# Side-chain changes in an antibody Fv modelled against a Paenibacillus DUF2508 protein

The starting design is an antibody Fv that lies across the helices of a DUF2508 domain-containing protein from Paenibacillus. Every structure and binding effect described here is a computational prediction, not a measurement.

Target sequence: MEYKRELYAEVVNALKEWERARIAFQEAVGHDEVDVAIYTLEAAERRYQIQLKAAKQAQVDWDAFRNGSYFGESS

Starting design: VH: EVQLVESGGGLVQPGGSLRLSCAASGFTSDNDIMHWVRQAPGKGLEWVASIHTLVGVTYYADSVKGRFTISADTSKNTAYLQMNSLRAEDTAVYYCARSILSTRSIYTFDYWGQGTLVTVSS VL: DIQMTQSPSSLSASVGDRVTITCRASQSIGSALAWYQQKPGKAPKLLIYSASSLQSGVPSRFSGSRSGTDFTLTISSLQPEDFATYYCQQYLKPPLTFGQGTKVEIK

Modelled complex:
């Protein structure tokens, strides 16, 4: 249970990091930094996929963790 | 083929509650984002809420925060909108819509249901 | 919050006319802008994403462009089936926001 909760938390964090990278990429559109932003974005997506795979292999109970207020609206 | 079917709309008194459902078929992605978008009679589109259906990260419009709850049941391929403390200004057609999260991705609404009418009136 | 200001609110045009609808974002959104078409009594339909990319199955007479925070939808030769209301939408981040819509009527 504790290990599965940690894996779920890592998925949530990686998803939010990917979101931040997408926002940063759009801010870089039309600027020289866009190539670096693309690499950063692709790396963030890959980290999310790695965490998602680990959580699926550990058979995280998505319905149980999704319903918890543990990672609901930020605050 | 992707299909979204809303249900649960109807007439309700102010202060009342209603639960909308959006049943999806043809989806097989771990990165599906489900949305509710509403349209008051004769008015424009207003985003209401979004959920990453597997992971459960949610977002709400300020106008509904604290009153509406979006949720998902992946075993039924269904998203829900629980609407509490309903007000006359919540009267609208409620559409569910779906996005697929991708590398450079996006809350575009690629797939839409047909809508379900919610009327909040004395 | 990112506000989307769309103009005009309505227009009338003849079949074959070139129609231009504009949308301005209150802050930078890059190219995270979509255009939708909505016909009476129906759900919206995605026309354009990423400011200028045409959705599959959408006629080539529709095009989109960006200049900074100003976005344009163009219908190069208006057809009778293009009678509809058009909305822009920013999708950079929640809260997701739409322009107020442009109703296009065929004379």

Numbering is sequential along each chain rather than by an antibody scheme. Binder residues are labelled VH or VL, and unlabelled residues belong to the target.

CDR-H2 covers a largely hydrophobic stretch including Val11, Val12, Leu15 and Trp62. CDR-H1 reaches Tyr48 and Lys56, CDR-H3 lies near Trp18, Glu19 and Leu41, and VL meets Ile23 and Gln26. This design is the first lead.

## 1. VH L54Y/L101D and VL S31F

VH Leu54 rests against Trp62 and VH Leu101 against Trp18, while VL Ser31 makes a backbone hydrogen bond with Gln26. The mutant is predicted to be a large regression from the current lead. The pose shifts: VH Tyr54 adds Leu52 and Lys56, VL Phe31 finds Ile38, and VH Asp101 holds no lasting contact. Replacing a hydrophobic neighbour of Trp18 with a charge may contribute.

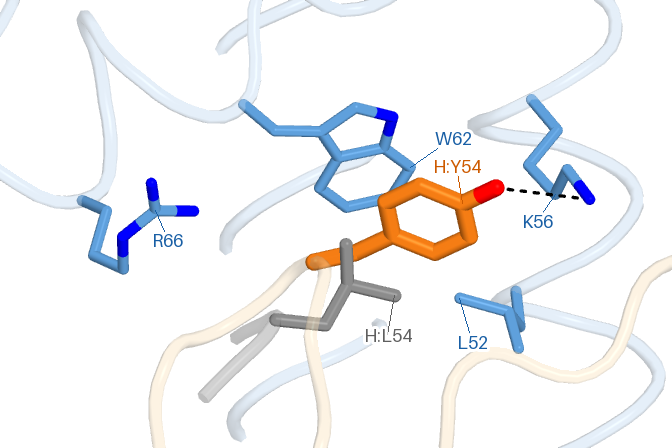
VH L54Y with Leu52, Lys56, Trp62 and Arg66, showing the old side chain in gray, the new in orange and target residues in blue. Each close-up shows one of several predicted models, with close polar atoms joined by dashes; the description keeps to bonds found in a majority of the models.

## 2. VH S102T/I106M

VH Ser102 grazes Trp18 and Arg22, and VH Ile106 only brushes Arg22. The mutant's predicted grip is tighter, and it becomes the current lead. VH Thr102 remains peripheral, but VH Met106 lies against Trp18 and Glu19, and VH His52 gains a hydrogen bond to Glu19. Flexible methionine may reach surface that branched isoleucine cannot, although the changes are not tested separately.

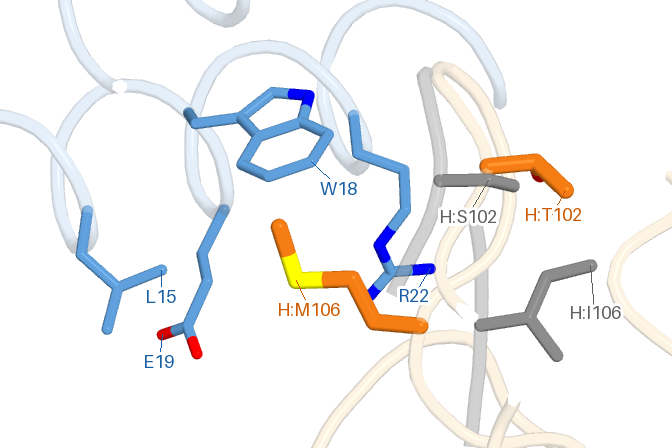
VH I106M/S102T with Leu15, Trp18, Glu19 and Arg22.

## 3. VH N31D/R104M and VL A32D

VH Asn31 hydrogen-bonds to Tyr48, VH Arg104 leans on Phe25 and Leu41, and VL Ala32 touches Gln26. These changes leave a stronger predicted binder, and all are carried forward. VH Asp31 keeps the Tyr48 bond, VH Met104 makes no persistent contact, and VL Asp32 adds a salt bridge to Arg22 and a hydrogen bond to Gln26. Better charge complementarity around Arg22 is a plausible explanation, though no change is isolated.

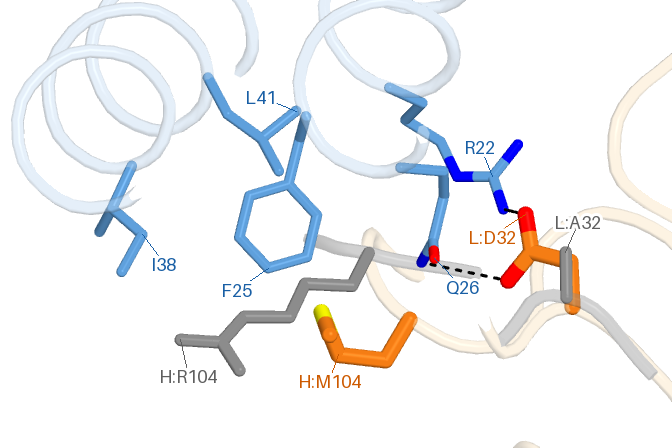
VH R104M and VL A32D with Arg22, Phe25, Gln26, Ile38 and Leu41.

## 4. VH D31Y/L54I

VH Asp31 hydrogen-bonds to Tyr48, and VH Leu54 contacts Trp62 and, through a backbone bond, Arg66. Built from the current lead, this mutant is predicted to be much the weaker binder. VH Ile54 preserves those contacts, whereas VH Tyr31 trades the hydrogen bond for packing against Tyr48 and Leu52. The ring may be a poor substitute for a polar partner.

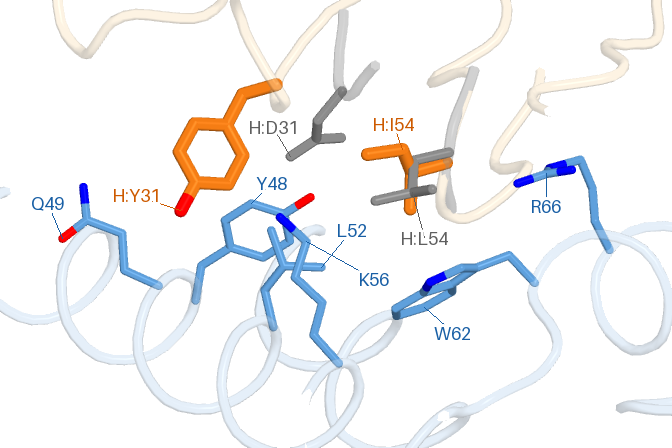
VH L54I/D31Y with Tyr48, Gln49, Leu52, Lys56, Trp62 and Arg66.

## 5. VH D30F and VL G30H/D32S

VH Asp30 pairs with Lys56, VL Gly30 skims Gln26, and VL Asp32 engages Arg22 and Gln26. The prediction is a large step back from the current lead. Both original salt bridges disappear and the pose moves, with VL His30 meeting Phe25 and VH Asp31 leaving Tyr48 for Lys56. The two removed carboxylates probably help hold the Fv in register.

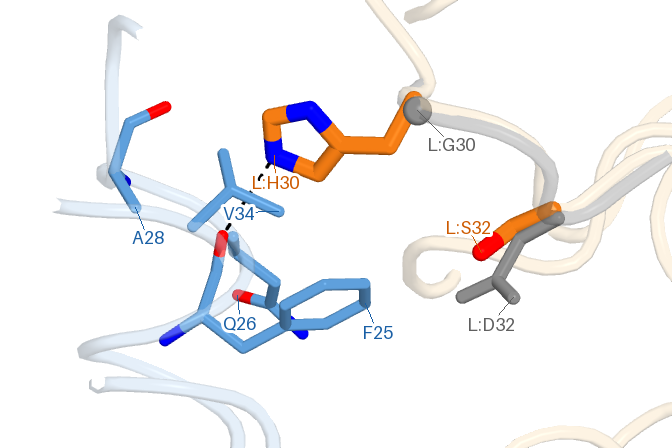
VL G30H/D32S with Phe25, Gln26, Ala28 and Val34, the old binder laid onto the new pose.

## 6. VH V55E/T103W and VL L92Y

VH Val55 nestles among Val11, Val12, Leu15 and Tyr48. VH Thr103 hydrogen-bonds to Trp18, Arg22 and Glu45, and VL Leu92 covers Ile23 and Gln26. The modelled grip is far looser. VH Glu55 and VL Tyr92 add hydrogen bonds to Tyr48 and Glu27 respectively, but VH Trp103 loses the threonine's bonds. That loss, and burying a carboxylate among hydrophobic residues, could outweigh the gains.

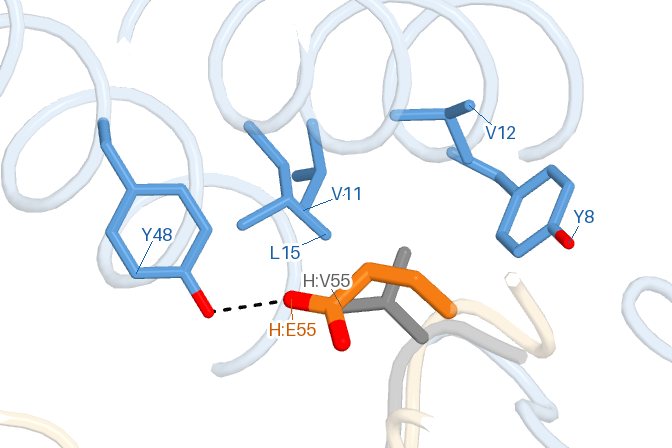
VH V55E with Tyr8, Val11, Val12, Leu15 and Tyr48.

## 7. VH I51M/T103K/M106L

VH Ile51 lies at the fringe of Arg66 and Tyr70, VH Thr103 makes its hydrogen bonds, and VH Met106 spans Trp18, Glu19 and Arg22. The changes leave a weaker predicted binder. VH Met51 reaches Arg66, but VH Leu106 gives up Glu19 and VH Lys103 finds no stable partner, despite the nearby glutamates. Lysine may be too long to reproduce the threonine's bonding.

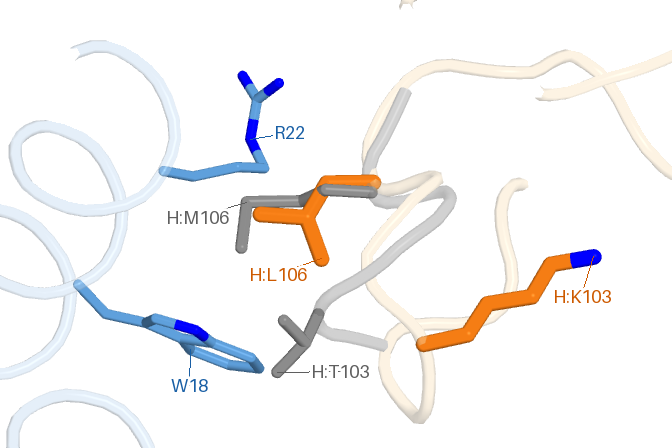
VH T103K/M106L with Trp18 and Arg22, the old binder laid onto the new pose.

## 8. VL S31G/Y91R

VL Ser31 makes a backbone bond with Gln26, and VL Tyr91 only grazes Arg22. Made from the current lead, the mutant is predicted to be neither clearly stronger nor weaker, and it is not retained. VL Gly31 keeps the bond, which evidently needs no serine side chain. VL Arg91 gains a backbone bond with Arg22 but brings like charges together, effects that may cancel.

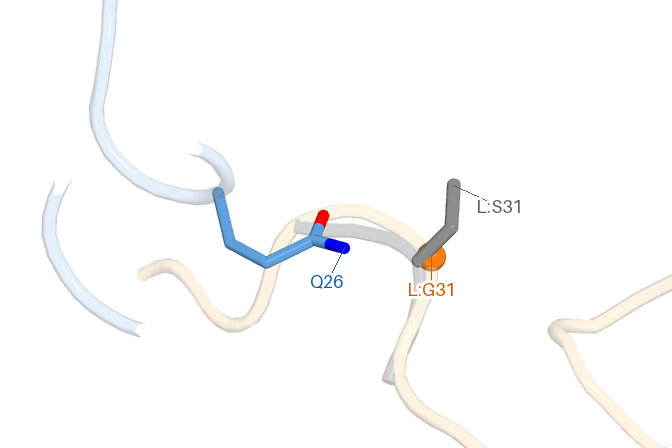
VL S31G with Gln26.

## 9. VH L54Y and VL I29Y/L92G

VH Leu54 sits against Trp62, VL Ile29 is marginal to Gln26, and VL Leu92 covers Ile23 and Gln26. The computed result is a large regression. VH Tyr54 reaches Leu52 and Lys56 but loses the backbone bond with Arg66, while VH Val55 slips from Val12 and Leu15. VL Tyr29 stays marginal, and VL Gly92 has no side chain to cover Ile23. Lost hydrophobic packing in both chains is a likely cost.

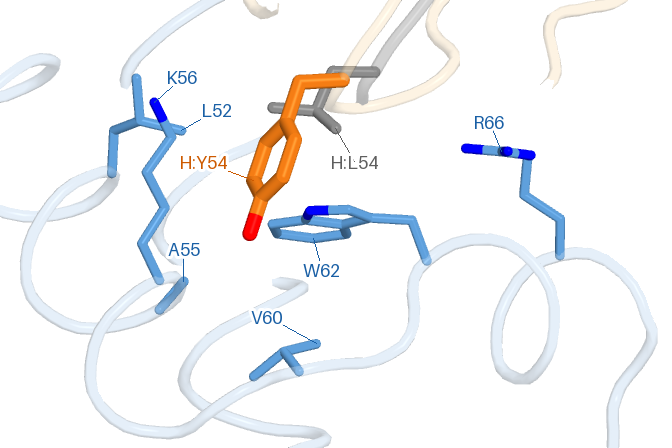
VH L54Y with Leu52, Ala55, Lys56, Val60, Trp62 and Arg66.

## 10. VH D31F/T103W

VH Asp31 bonds to Tyr48, and VH Thr103 to Trp18, Arg22 and Glu45. The mutant's predicted hold is much looser. VH Phe31 lies against Tyr48 and Leu52, and VH Trp103 spreads over Trp18, Leu41, Glu42 and Glu45. Most of their predecessors' hydrogen bonding is gone, and VH Val55 loses Val12, Leu15 and Tyr48, suggesting that the rings disturb the wider fit.

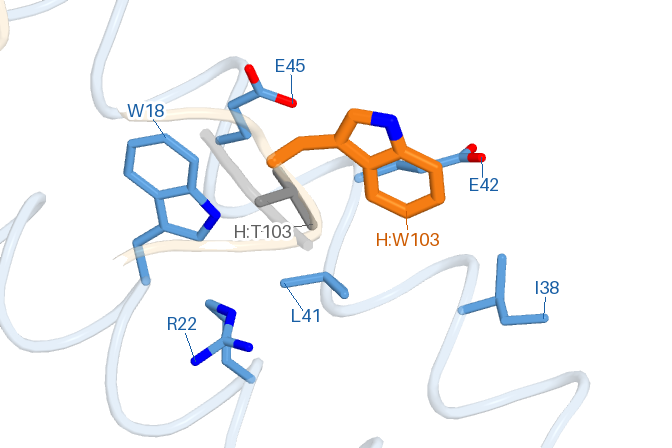
VH T103W with Trp18, Arg22, Ile38, Leu41, Glu42 and Glu45.

## 11. VH L54I and VL Y91K

VH Leu54 contacts Trp62 and Arg66, while VL Tyr91 lies at the edge of Arg22. The pair leaves the Fv a weaker binder in the prediction. VH Ile54 keeps the same partners, VL Lys91 makes a backbone bond with the like-charged Arg22, and VL Asp32 loses its hydrogen bond to Gln26. Repulsion alone is an unconvincing explanation, since arginine is tolerated at VL position 91 in mutant 8.

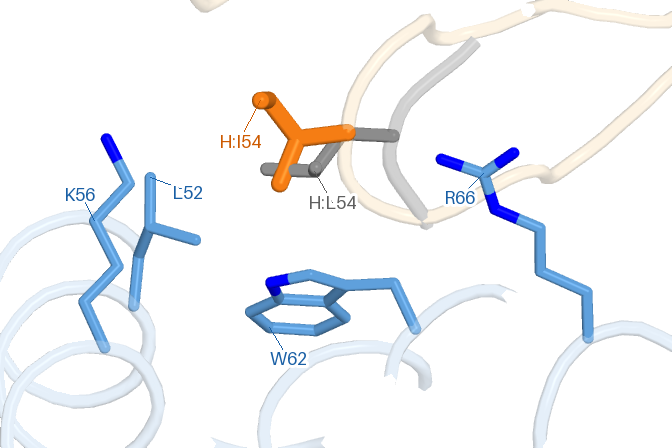
VH L54I with Leu52, Lys56, Trp62 and Arg66.

## 12. VH V55Y/M106L

VH Val55 occupies the hydrophobic patch around Val11 and Leu15, and VH Met106 spans Trp18, Glu19 and Arg22. Derived from the current lead, this mutant is predicted to bind far more weakly. It cannot be placed reliably, so its contacts are unknown. VH M106L still permits a defined complex in mutant 7, which points tentatively to tyrosine being too large for the valine's site.

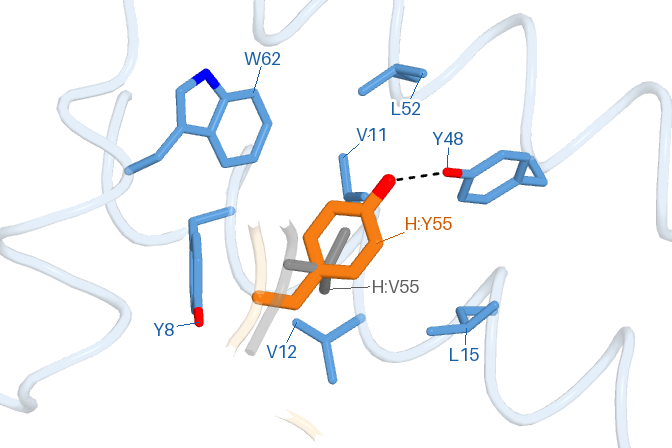
VH V55Y with Tyr8, Val11, Val12, Leu15, Tyr48, Leu52 and Trp62.

## 13. VH V57Y/Y59L/Y107W

VH Val57 rests on Leu15 and Lys16, while VH Tyr59 and VH Tyr107 hydrogen-bond to Glu19. The mutant is predicted to fall far behind the current lead. VH Trp107 keeps its bond, but VH Tyr57 and VH Leu59 disengage, and VH His52 switches from Glu19 to Tyr48. Leucine's side chain cannot donate a hydrogen bond, and depriving Glu19 of donors probably contributes.

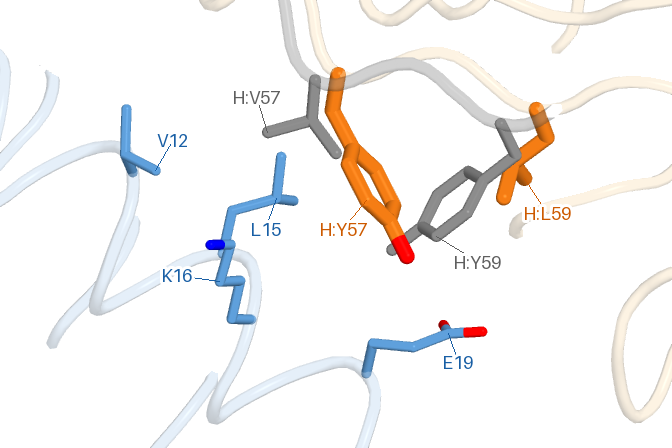
VH V57Y/Y59L with Val12, Leu15, Lys16 and Glu19.

## 14. VH D30E and VL G30M/L92Y

VH Asp30 pairs with Lys56, VL Gly30 skims Gln26, and VL Leu92 contacts Ile23 and Gln26. The computed grip is far looser. No dependable binding geometry emerges, so contacts cannot explain the result. The acidic charge is conserved, but every replacement is larger, making crowding one possibility.

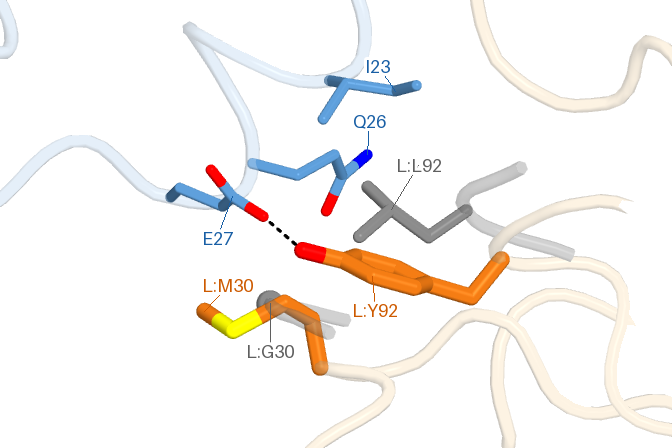
VL L92Y/G30M with Ile23, Gln26 and Glu27.

## 15. VH L54I/T102D/Y107W

VH Leu54 lies against Trp62, VH Thr102 brushes Trp18, and VH Tyr107 bonds to Glu19. These changes leave a weaker predicted binder. VH Ile54 and VH Asp102 keep their predecessors' contacts, while VH Trp107 touches Glu19 without a hydrogen bond. That loss may matter, although tryptophan can make the bond, as mutant 13 shows.

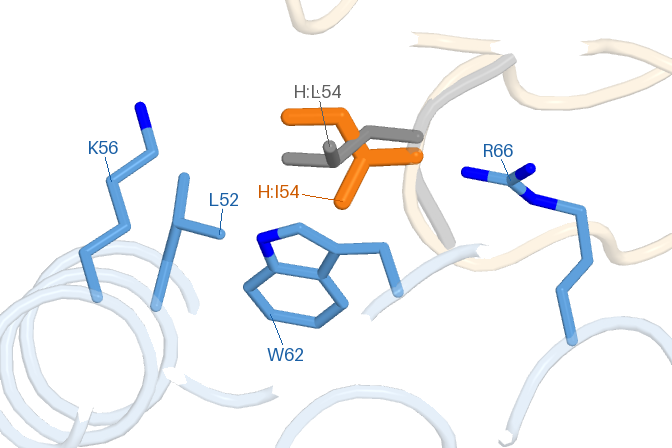
VH L54I with Leu52, Lys56, Trp62 and Arg66.

## 16. VH D31R/V55D/L101M

VH Asp31 bonds to Tyr48, VH Val55 fills the hydrophobic patch, and VH Leu101 contacts Trp18 and Tyr48. Built on the current lead, the mutant is by far the weaker binder in the prediction. Its placement is too uncertain to assign contacts. Burying aspartate in the patch and bringing arginine near Lys56 are both plausible liabilities.

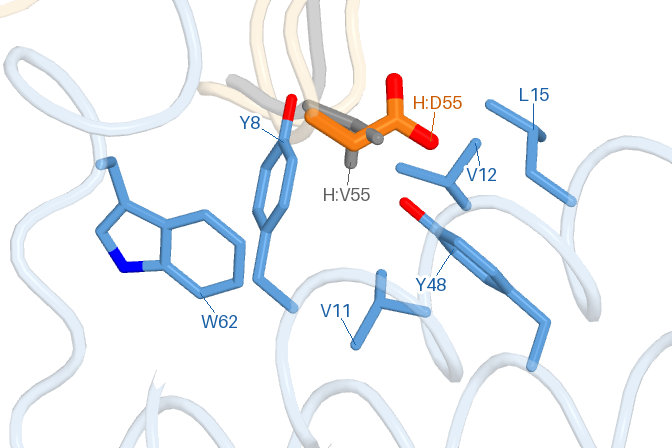
VH V55D with Tyr8, Val11, Val12, Leu15, Tyr48 and Trp62, the mutant laid onto the earlier design's pose.

## 17. VH T53Q/T103E and VL G30N

VH Thr53 makes a backbone bond with Arg66, VH Thr103 bonds to Trp18, Arg22 and Glu45, and VL Gly30 lies just beside Gln26. A large regression is predicted. VH Gln53 keeps its bond and VL Asn30 meets Phe25, but VH Glu103 loses Trp18 and Arg22 and sets its charge beside Glu45. Repulsion may compound the loss of the threonine's close fit.

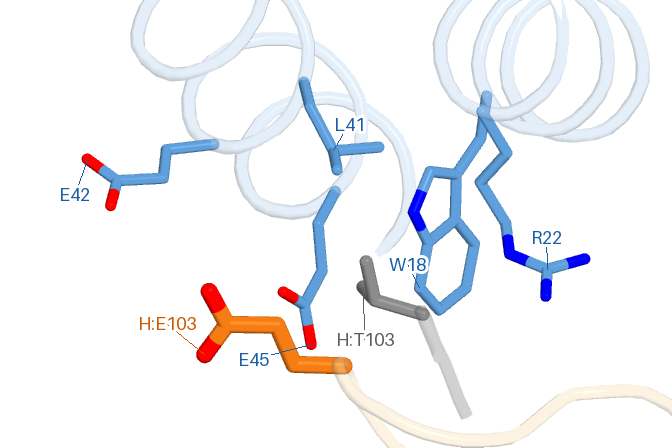
VH T103E with Trp18, Arg22, Leu41, Glu42 and Glu45.

## 18. VH L54Y/V57L

VH Leu54 contacts Trp62 and Arg66, and VH Val57 rests on Leu15 and Lys16. The expected grip is much looser. VH Leu57 keeps both partners, and VH Tyr54 adds Leu52, Lys56 and a hydrogen bond to Trp62. The contacts do not explain the decline, though the added bulk may strain CDR-H2.

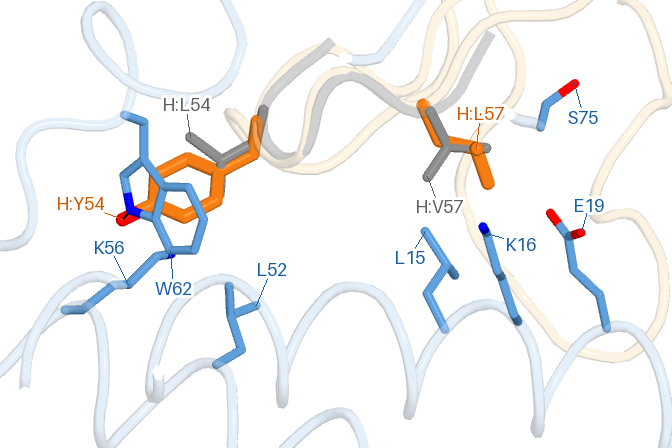
VH L54Y/V57L with Leu15, Lys16, Glu19, Leu52, Lys56, Trp62 and Ser75.

## The resulting design and what the target favors

The best design is mutant 3, carrying VH N31D/S102T/R104M/I106M and VL A32D. It is predicted to bind far better than the starting Fv, with a confidently modelled interface.

Final design: VH: EVQLVESGGGLVQPGGSLRLSCAASGFTSDDDIMHWVRQAPGKGLEWVASIHTLVGVTYYADSVKGRFTISADTSKNTAYLQMNSLRAEDTAVYYCARSILTTMSMYTFDYWGQGTLVTVSS VL: DIQMTQSPSSLSASVGDRVTITCRASQSIGSDLAWYQQKPGKAPKLLIYSASSLQSGVPSRFSGSRSGTDFTLTISSLQPEDFATYYCQQYLKPPLTFGQGTKVEIK

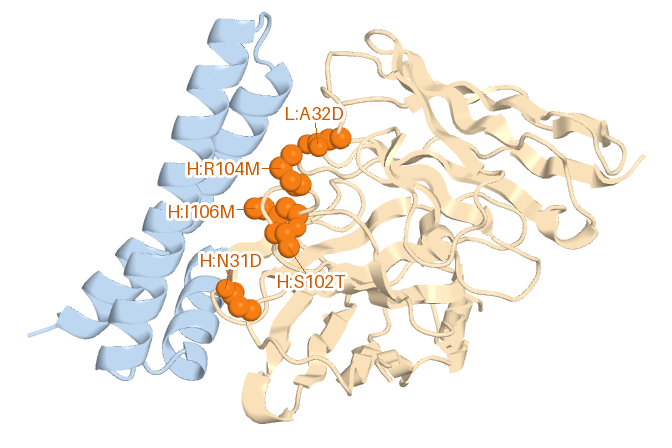
The whole final complex, with the target in pale blue, the binder in pale orange and side chains that differ from the start as orange spheres.

Because changes always come in groups, preferences at single positions remain inferences. The predictions favor compact aliphatic residues in CDR-H2: VH Leu54 against Trp62, VH Val55 in the patch around Val11 and Leu15, and VH Val57 beside Lys16. Hydrophobic cover also appears to suit Trp18, through VH Leu101 and VH Met106, and Ile23, through VL Leu92.

The polar surface favors short, matched partners: VH Asp30 for Lys56, VH Asp31 for Tyr48, VL Asp32 for Arg22 and Gln26, and VH Thr103 between Trp18 and Glu45. Glu19 is served by hydrogen-bond donors at VH positions 52, 59 and 107.

The predictions discourage aromatic bulk at VH positions 31, 54, 55 and 103, acidic residues in the hydrophobic patch, long charged replacements for VH Thr103, and removal of the salt-bridging aspartates. On this surface, they favor preserving the close fit and its polar pairings over adding contacts with larger side chains.